An arginine at the end of a helix, just ahead of a short glycine-phenylalanine loop, is the landmark of this site. It belongs to the target, a transcription regulator PadR N-terminal domain-containing protein from Veillonellaceae, and the binder is a nanobody. Every structure and binding effect described here is computed, and none has been measured.

Target sequence: MDELVTKNQWKRLLTATFILELLLESDSYGNKLEKDIHARTKKIYKPNPNELYPVLRLMEERGFVKSQWDSPDKRSKRIYQIMDTGREAYPYMKDKVLEWVERFEKFITAVRDAFSK

Starting nanobody: EVQLVESGGGVVQPGGSLRLSCAASGFSISTYFLYWYRQAAGIERELIARIFTNGNADYVDSVKGRFTISRDNSENTMYLQMNSLRAEDTGLYYCAAFNPLEIVNLDNDYWGQGTLVTVSS

A model of the two together, with the target as the first chain:
Amino acid sequence: MDELVTKNQWKRLLTATFILELLLESDSYGNKLEKDIHARTKKIYKPNPNELYPVLRLMEERGFVKSQWDSPDKRSKRIYQIMDTGREAYPYMKDKVLEWVERFEKFITAVRDAFSK
Amino acid sequence: EVQLVESGGGVVQPGGSLRLSCAASGFSISTYFLYWYRQAAGIERELIARIFTNGNADYVDSVKGRFTISRDNSENTMYLQMNSLRAEDTGLYYCAAFNPLEIVNLDNDYWGQGTLVTVSS
Repeated sequence: MDELVTKNQWKRLLTATFILELLLESDSYGNKLEKDIHARTKKIYKPNPNELYPVLRLMEERGFVKSQWDSPDKRSKRIYQIMDTGREAYPYMKDKVLEWVERFEKFITAVRDAFSK
Repeated sequence: EVQLVESGGGVVQPGGSLRLSCAASGFSISTYFLYWYRQAAGIERELIARIFTNGNADYVDSVKGRFTISRDNSENTMYLQMNSLRAEDTGLYYCAAFNPLEIVNLDNDYWGQGTLVTVSS
């Protein structure tokens, strides 16, 4: 399937889309985002820190989120907020996720049919 | 063929000004987020300015008030006006274009080759 993306590309898109969805609801921090994505997917998907924080860093660099420490103490939680660019991007990212889900469903159905007769 | 080509770099005295250009070919910049990065010797590349598709821009603190990013979609070109230059602004300046619909897919980013800015007394 030349339309299938790598597992890593899929996980990054899914993680970024959930991050924007959750930040549309409220500001958050890395550990809470991790837990909330896990709960939102009925405990099927939980991004680990090596997946989550590189995505957050990229999203901040590109201007979709911003972050700051929650206090002057340098050992505090890093709070992420969605930016207007992130609000604008979210519907397109969600549509992209749903397109890939549709392609996966077609692929899974075809494989099931081929082996289940 | 897709290209971003920077120009306008050079040698300038402290307090001087330069205007960098980033000309795109092979695609339209109108739907892309555009970025200027800078790389000083021995330091990793840093984002210094970005301009979104709606024309809004933001900057890192070290260049705020001195640098202005702009885009001209009709000329398919982005600019960086650099005023009040300092020795620490010396470095290789790169432009980049990222498709906002592919925000986590690094394989679809476009980068220029860089233009050198030297600020020397």

Numbering runs sequentially along each chain, without an antibody scheme. In the starting model, the binder's Tyr35, Phe98, Ile103 and Asp109 surround that arginine, Arg62, while its framework residues Tyr37 and Leu47 meet target Glu61. Each mutant is made from the best design so far, called the working design, and compared with it.

The first swap is R50Y, in CDR2, where the binder's arginine hydrogen-bonds to the backbone of target Glu60 and Glu61. The prediction classes this mutant as affinity-reducing. No reliable pose emerges, but exposed carbonyls near a helix end suit arginine's several hydrogen-bond donors, which tyrosine's single hydroxyl probably cannot replace.

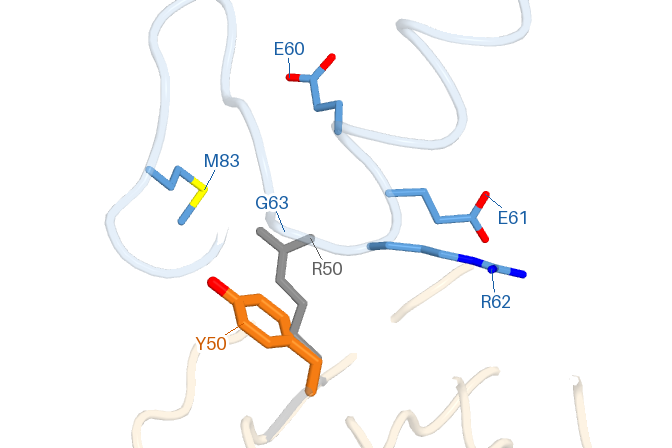
R50Y is overlaid on the earlier pose near target Glu60, Glu61 and Arg62, with the old side chain gray, the new one orange and target residues blue. These views use one predicted model apiece and draw its polar contacts as dashes; only those that persist from model to model count as bonds in the text.

R50N replaces the same backbone-binding arginine with a small amide. This swap is a predicted loss for binding, again with an uncertain pose. Asparagine can donate hydrogen bonds, but it may be too short to reach the target's backbone.

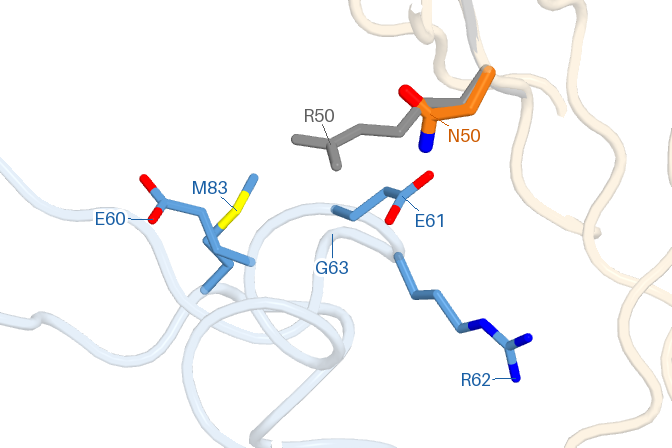
R50N is overlaid on the earlier pose beside target Glu60, Glu61 and Arg62.

I103L and V104I come together in CDR3. Ile103 rests against target Phe64 and Met93 and bonds through its backbone to Arg62, while Val104 lies against target Arg12, Leu13 and Leu58. The computed verdict is an impaired binder. The mutant cannot be placed with confidence, and this pair alone does not say which swap is responsible.

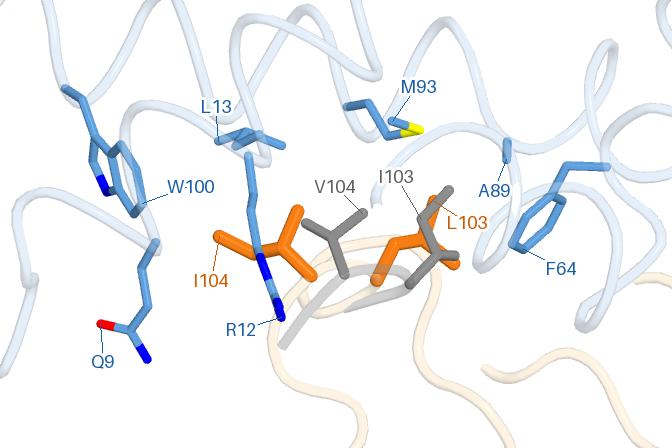
I103L and V104I are shown with target Arg12, Leu13, Phe64 and Met93.

D107S removes the charge from a CDR3 aspartate that only grazes target Gln9. Evaluated in the model, it comes out as a loss. There is no dependable new pose, and so faint an original contact does not explain the result.

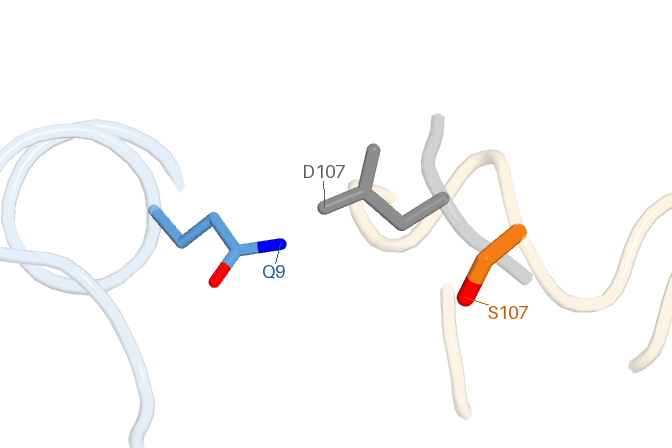
D107S is shown with target Gln9.

I103F enlarges the side chain lying on target Phe64 and Met93, and N105S shortens a CDR3 residue that brushes target Gln9. When both enter the working design, predicted binding declines. The new contacts are uncertain. A rigid ring might crowd the interface, but its effect cannot be separated from the serine's.

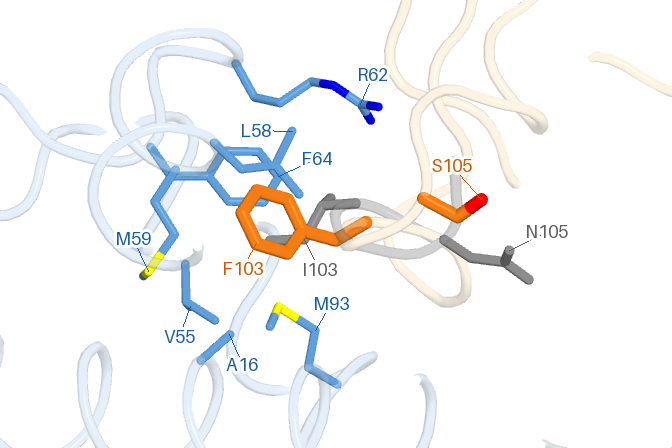
The I103F, N105S mutant is shown near target Leu58, Arg62, Phe64 and Met93.

V104I now comes alone, adding one carbon to the valine that meets target Arg12, Leu13 and Leu58. The mutant is classed as reducing predicted affinity. It has no trustworthy pose, though a larger side chain branched close to the backbone may fit poorly against these helices. This swap could also account for the earlier loss with I103L.

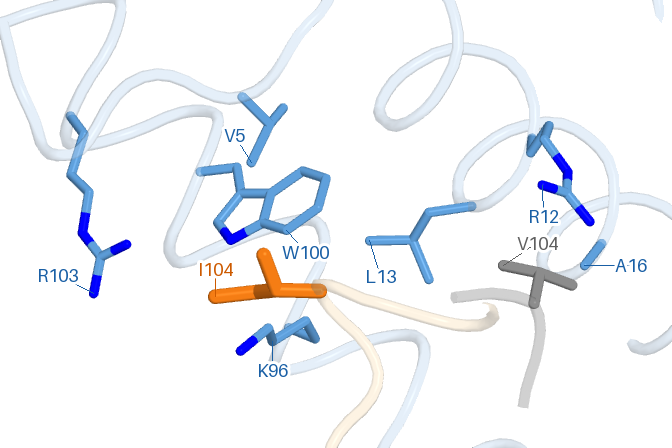
V104I is overlaid on the earlier pose near target Arg12, Leu13 and Lys96.

L101R changes a CDR3 leucine that leans on target Tyr92. The swap is a predicted gain for binding, and the mutant replaces the starting sequence as the working design. Arg101 keeps the packing and adds a hydrogen bond to Tyr92. Arginine probably suits this partner because it can both lie along an aromatic ring and offer a polar tip.

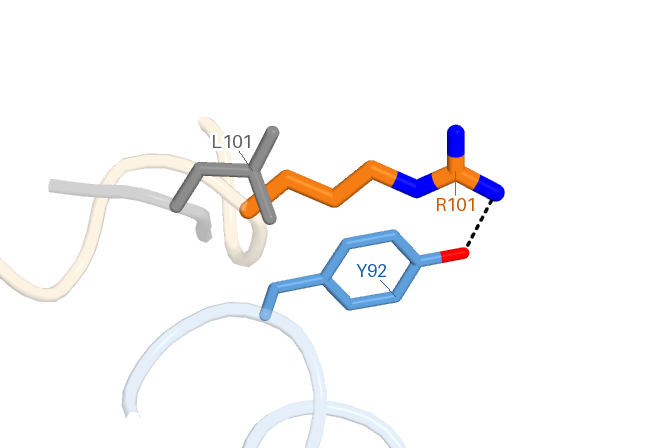
L101R is shown with target Tyr92.

D107I puts a hydrophobic side chain in place of the aspartate, which in the current model forms a salt bridge with target Arg12. The computed verdict is a greatly improved binder, and the swap is carried forward. Ile107 itself only skims target Arg12, Leu58 and Arg62, but the binder's Tyr35 gains a hydrogen bond to Arg62 and its Leu106 now meets target Ala16. Since serine fared worse here, removing the charge is unlikely to be the whole explanation. Isoleucine may help the loop settle against the target's helices.

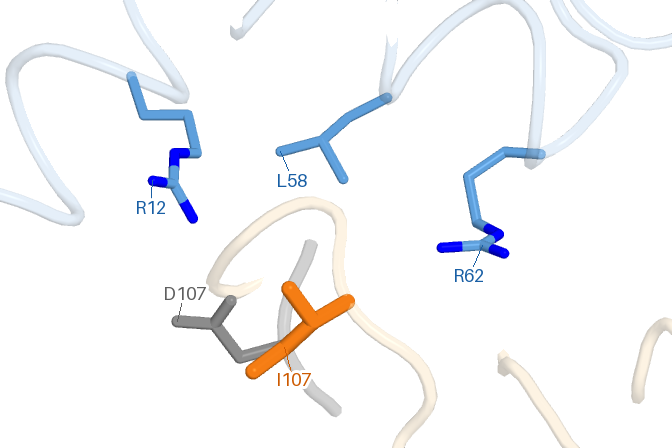
D107I is shown with target Arg12, Leu58 and Arg62.

F33W and V104Q are paired next. Phe33, in CDR1, sits on target Phe64 and Thr85, while Val104 by now makes only glancing contact with target Gln9 and Leu13. The prediction is a gain, and both swaps join the working design. Trp33 keeps the old partners and extends to target Arg62 and Ala89, whereas Gln104 just brushes target Leu13 and Lys96. The binder's Tyr35 loses its recently added hydrogen bond. The broader ring is a plausible source of the gain, but neither swap is tested alone.

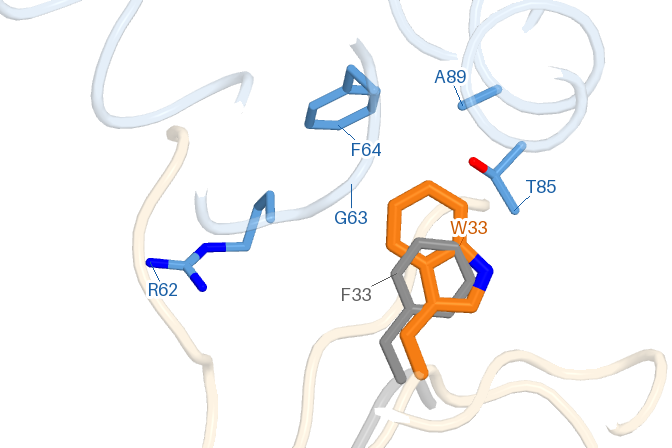
F33W is shown with target Arg62, Phe64, Thr85 and Ala89.

N105T alters the CDR3 asparagine that lightly touches target Gln9. When it is introduced, predicted binding holds about steady, and the working design keeps Asn105. Threonine sits more closely against Gln9, and the binder's Asn108 gains a hydrogen bond to target Arg62. Extra contacts in a model need not add up to a better design.

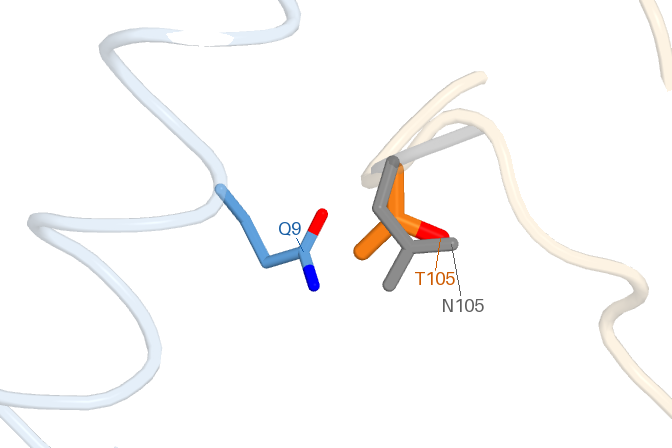
N105T is shown with target Gln9.

W33I and P100F move aromatic bulk from CDR1 to CDR3. Trp33 covers target Arg62, Phe64, Thr85 and Ala89, while Pro100 scarcely reaches target Ala89 and Tyr92. The computed classification is affinity-reducing. Phe100 spreads over target Phe64, Thr85, Glu88, Ala89 and Tyr92, but Ile33 only grazes Arg62 and Thr85. The binder's Ile103 and Gln104 gain contacts, and its Phe52 loses target Met83. A ring at 100 may be a poor substitute for one at 33, or losing proline may loosen the loop; the pair cannot distinguish these readings.

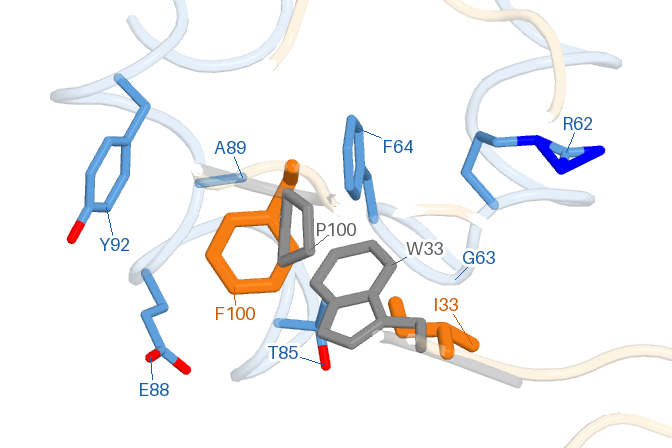
W33I and P100F are shown with target Arg62, Phe64, Thr85, Ala89 and Tyr92.

I103L, this time alone, shifts the branch point of the side chain touching target Phe64 and Met93. The swap is predicted to be binding-neutral and is not kept. Leucine retains Met93 and trades Phe64 for target Leu13, apparently an even exchange of hydrophobic contacts.

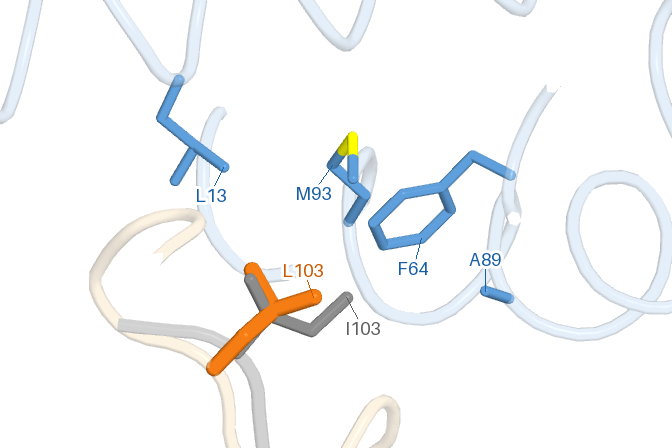
I103L is shown with target Leu13, Phe64 and Met93.

I103A cuts the same isoleucine, with its contacts to Phe64 and Met93, back to a methyl group. The modelled verdict is a roughly equivalent binder, so Ile103 stays. Alanine hardly reaches target Leu13, Met93 and Lys96, while the binder's Trp33 picks up target Gly63 and its Leu106 picks up target Val55. These adjustments may compensate, or the side chain at 103 may simply contribute little.

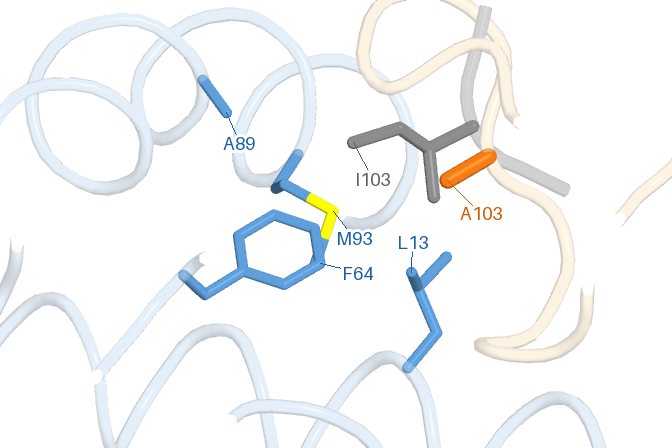
I103A is shown with target Leu13, Phe64 and Met93.

F52I is combined with I103L. Phe52, in CDR2, lies across target Gly63, Met83 and Thr85, and Ile103 still meets target Phe64 and Met93. The calculation returns a large loss, with no credible pose. Because I103L alone is neutral in this same design, suspicion falls on F52I. Glycine leaves the target's backbone exposed, and a flat ring probably covers that surface better than a branched chain does.

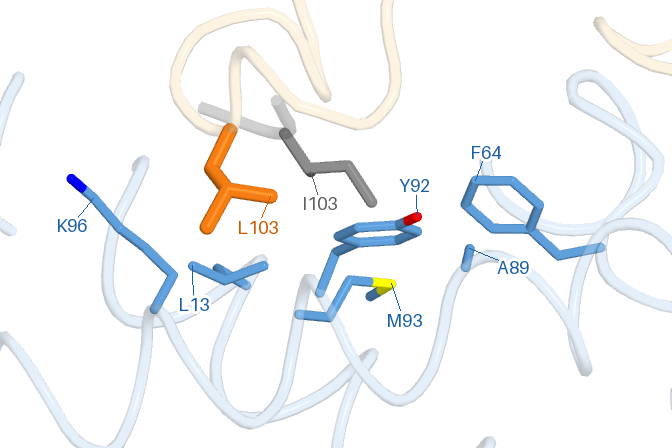
I103L, from the F52I, I103L mutant, is shown with target Leu13, Phe64, Tyr92 and Met93.

F52Y adds a hydroxyl to the ring over target Gly63, Met83 and Thr85. With this swap, binding is expected to decline. Tyr52 holds on to Gly63 and Thr85 but loses Met83, although the binder's Asn108 gains a hydrogen bond to target Arg62. The polar hydroxyl may sit poorly by the methionine and displace the ring.

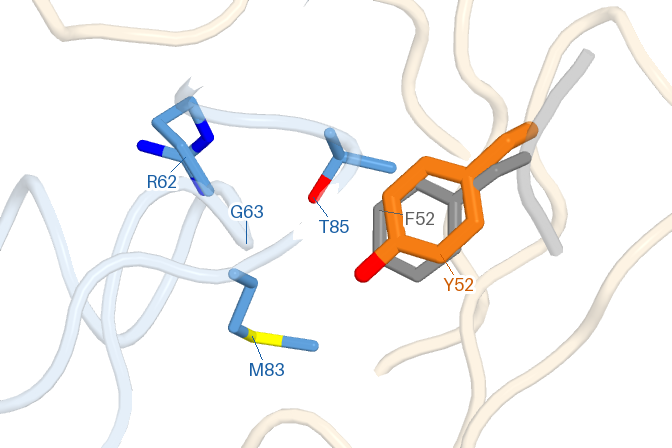
F52Y is shown with target Gly63, Met83 and Thr85.

Y35W and R50D change two residues that engage the target's backbone. Tyr35, in CDR1, bonds to the backbone of Arg62 and rests against that residue, while Arg50 bonds to Glu60 and Glu61. The prediction classes this mutant as strongly affinity-reducing, and its pose is unresolved. Aspartate cannot donate arginine's hydrogen bonds and may be repelled by the glutamates, while tryptophan is bulkier than tyrosine and lacks its hydroxyl. Either or both could be responsible.

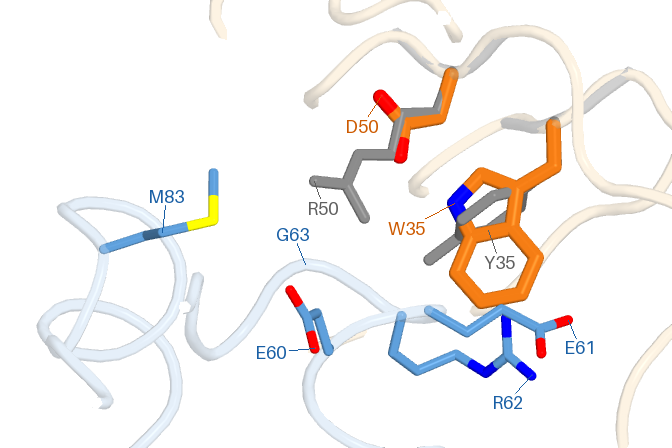
Y35W and R50D are overlaid on the earlier pose near target Glu60, Glu61 and Arg62.

F98L replaces a CDR3 ring that presses on target Arg62 and Phe64. The swap is a computed loss for binding. Leucine keeps both partners, and new hydrogen bonds link the binder's Thr53, Asn105 and Asn108 to target Glu88, Arg12 and Arg62, respectively. However, the binder's Trp33 loses its packing on Arg62, as does its Tyr37 on Glu61. The phenylalanine may brace these aromatic neighbours in a way that leucine cannot.

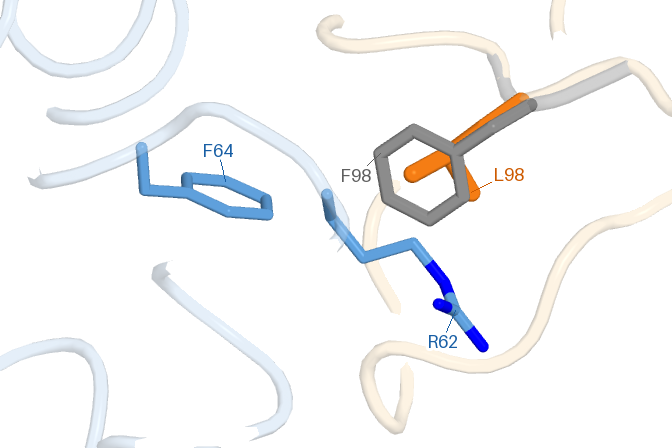
F98L is shown with target Arg62 and Phe64.

The best design overall carries F33W, L101R, V104Q and D107I. It is predicted to bind far better than the start, and its interface is modelled with confidence.

Final nanobody: EVQLVESGGGVVQPGGSLRLSCAASGFSISTYWLYWYRQAAGIERELIARIFTNGNADYVDSVKGRFTISRDNSENTMYLQMNSLRAEDTGLYYCAAFNPREIQNLINDYWGQGTLVTVSS

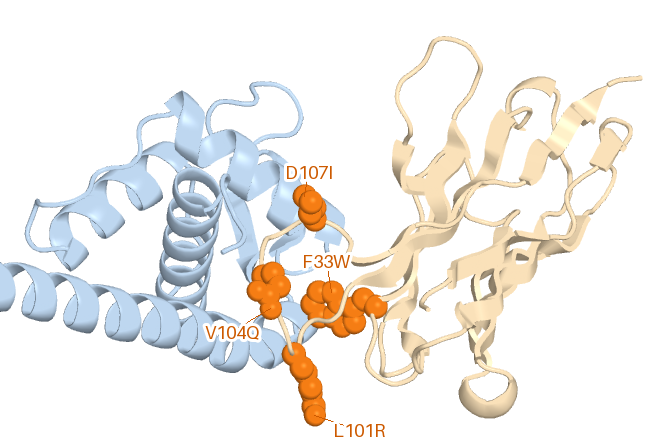
The final complex is shown with the target pale blue, the binder pale orange and the side chains changed by F33W, L101R, V104Q and D107I as orange spheres.

The predictions favor a binder that surrounds the target's stretch from Glu60 to Phe64 with aromatic rings and hydrogen-bond donors. On the binder, that means Trp33 and Phe98 against Arg62 and Phe64, Tyr35 and Tyr37 bonding to the helix end, a long cationic donor at 50 for the backbone of Glu60 and Glu61, and a plain phenyl ring at 52 over Gly63, Met83 and Thr85. In CDR3 they favor arginine at 101 against target Tyr92, and isoleucine at 107 beside Leu106, which lies on target Arg12, Ala16, Leu58 and Phe64. Tryptophan at 33 and glutamine at 104 are supported as a pair.

Binder position 103 tolerates leucine or alanine, and 105 tolerates threonine. The predictions argue against replacing Arg50, trading the rings at 52 or 98 for aliphatic side chains, adding a hydroxyl at 52, moving the ring from 33 to 100, and using isoleucine at 104 or serine at 107.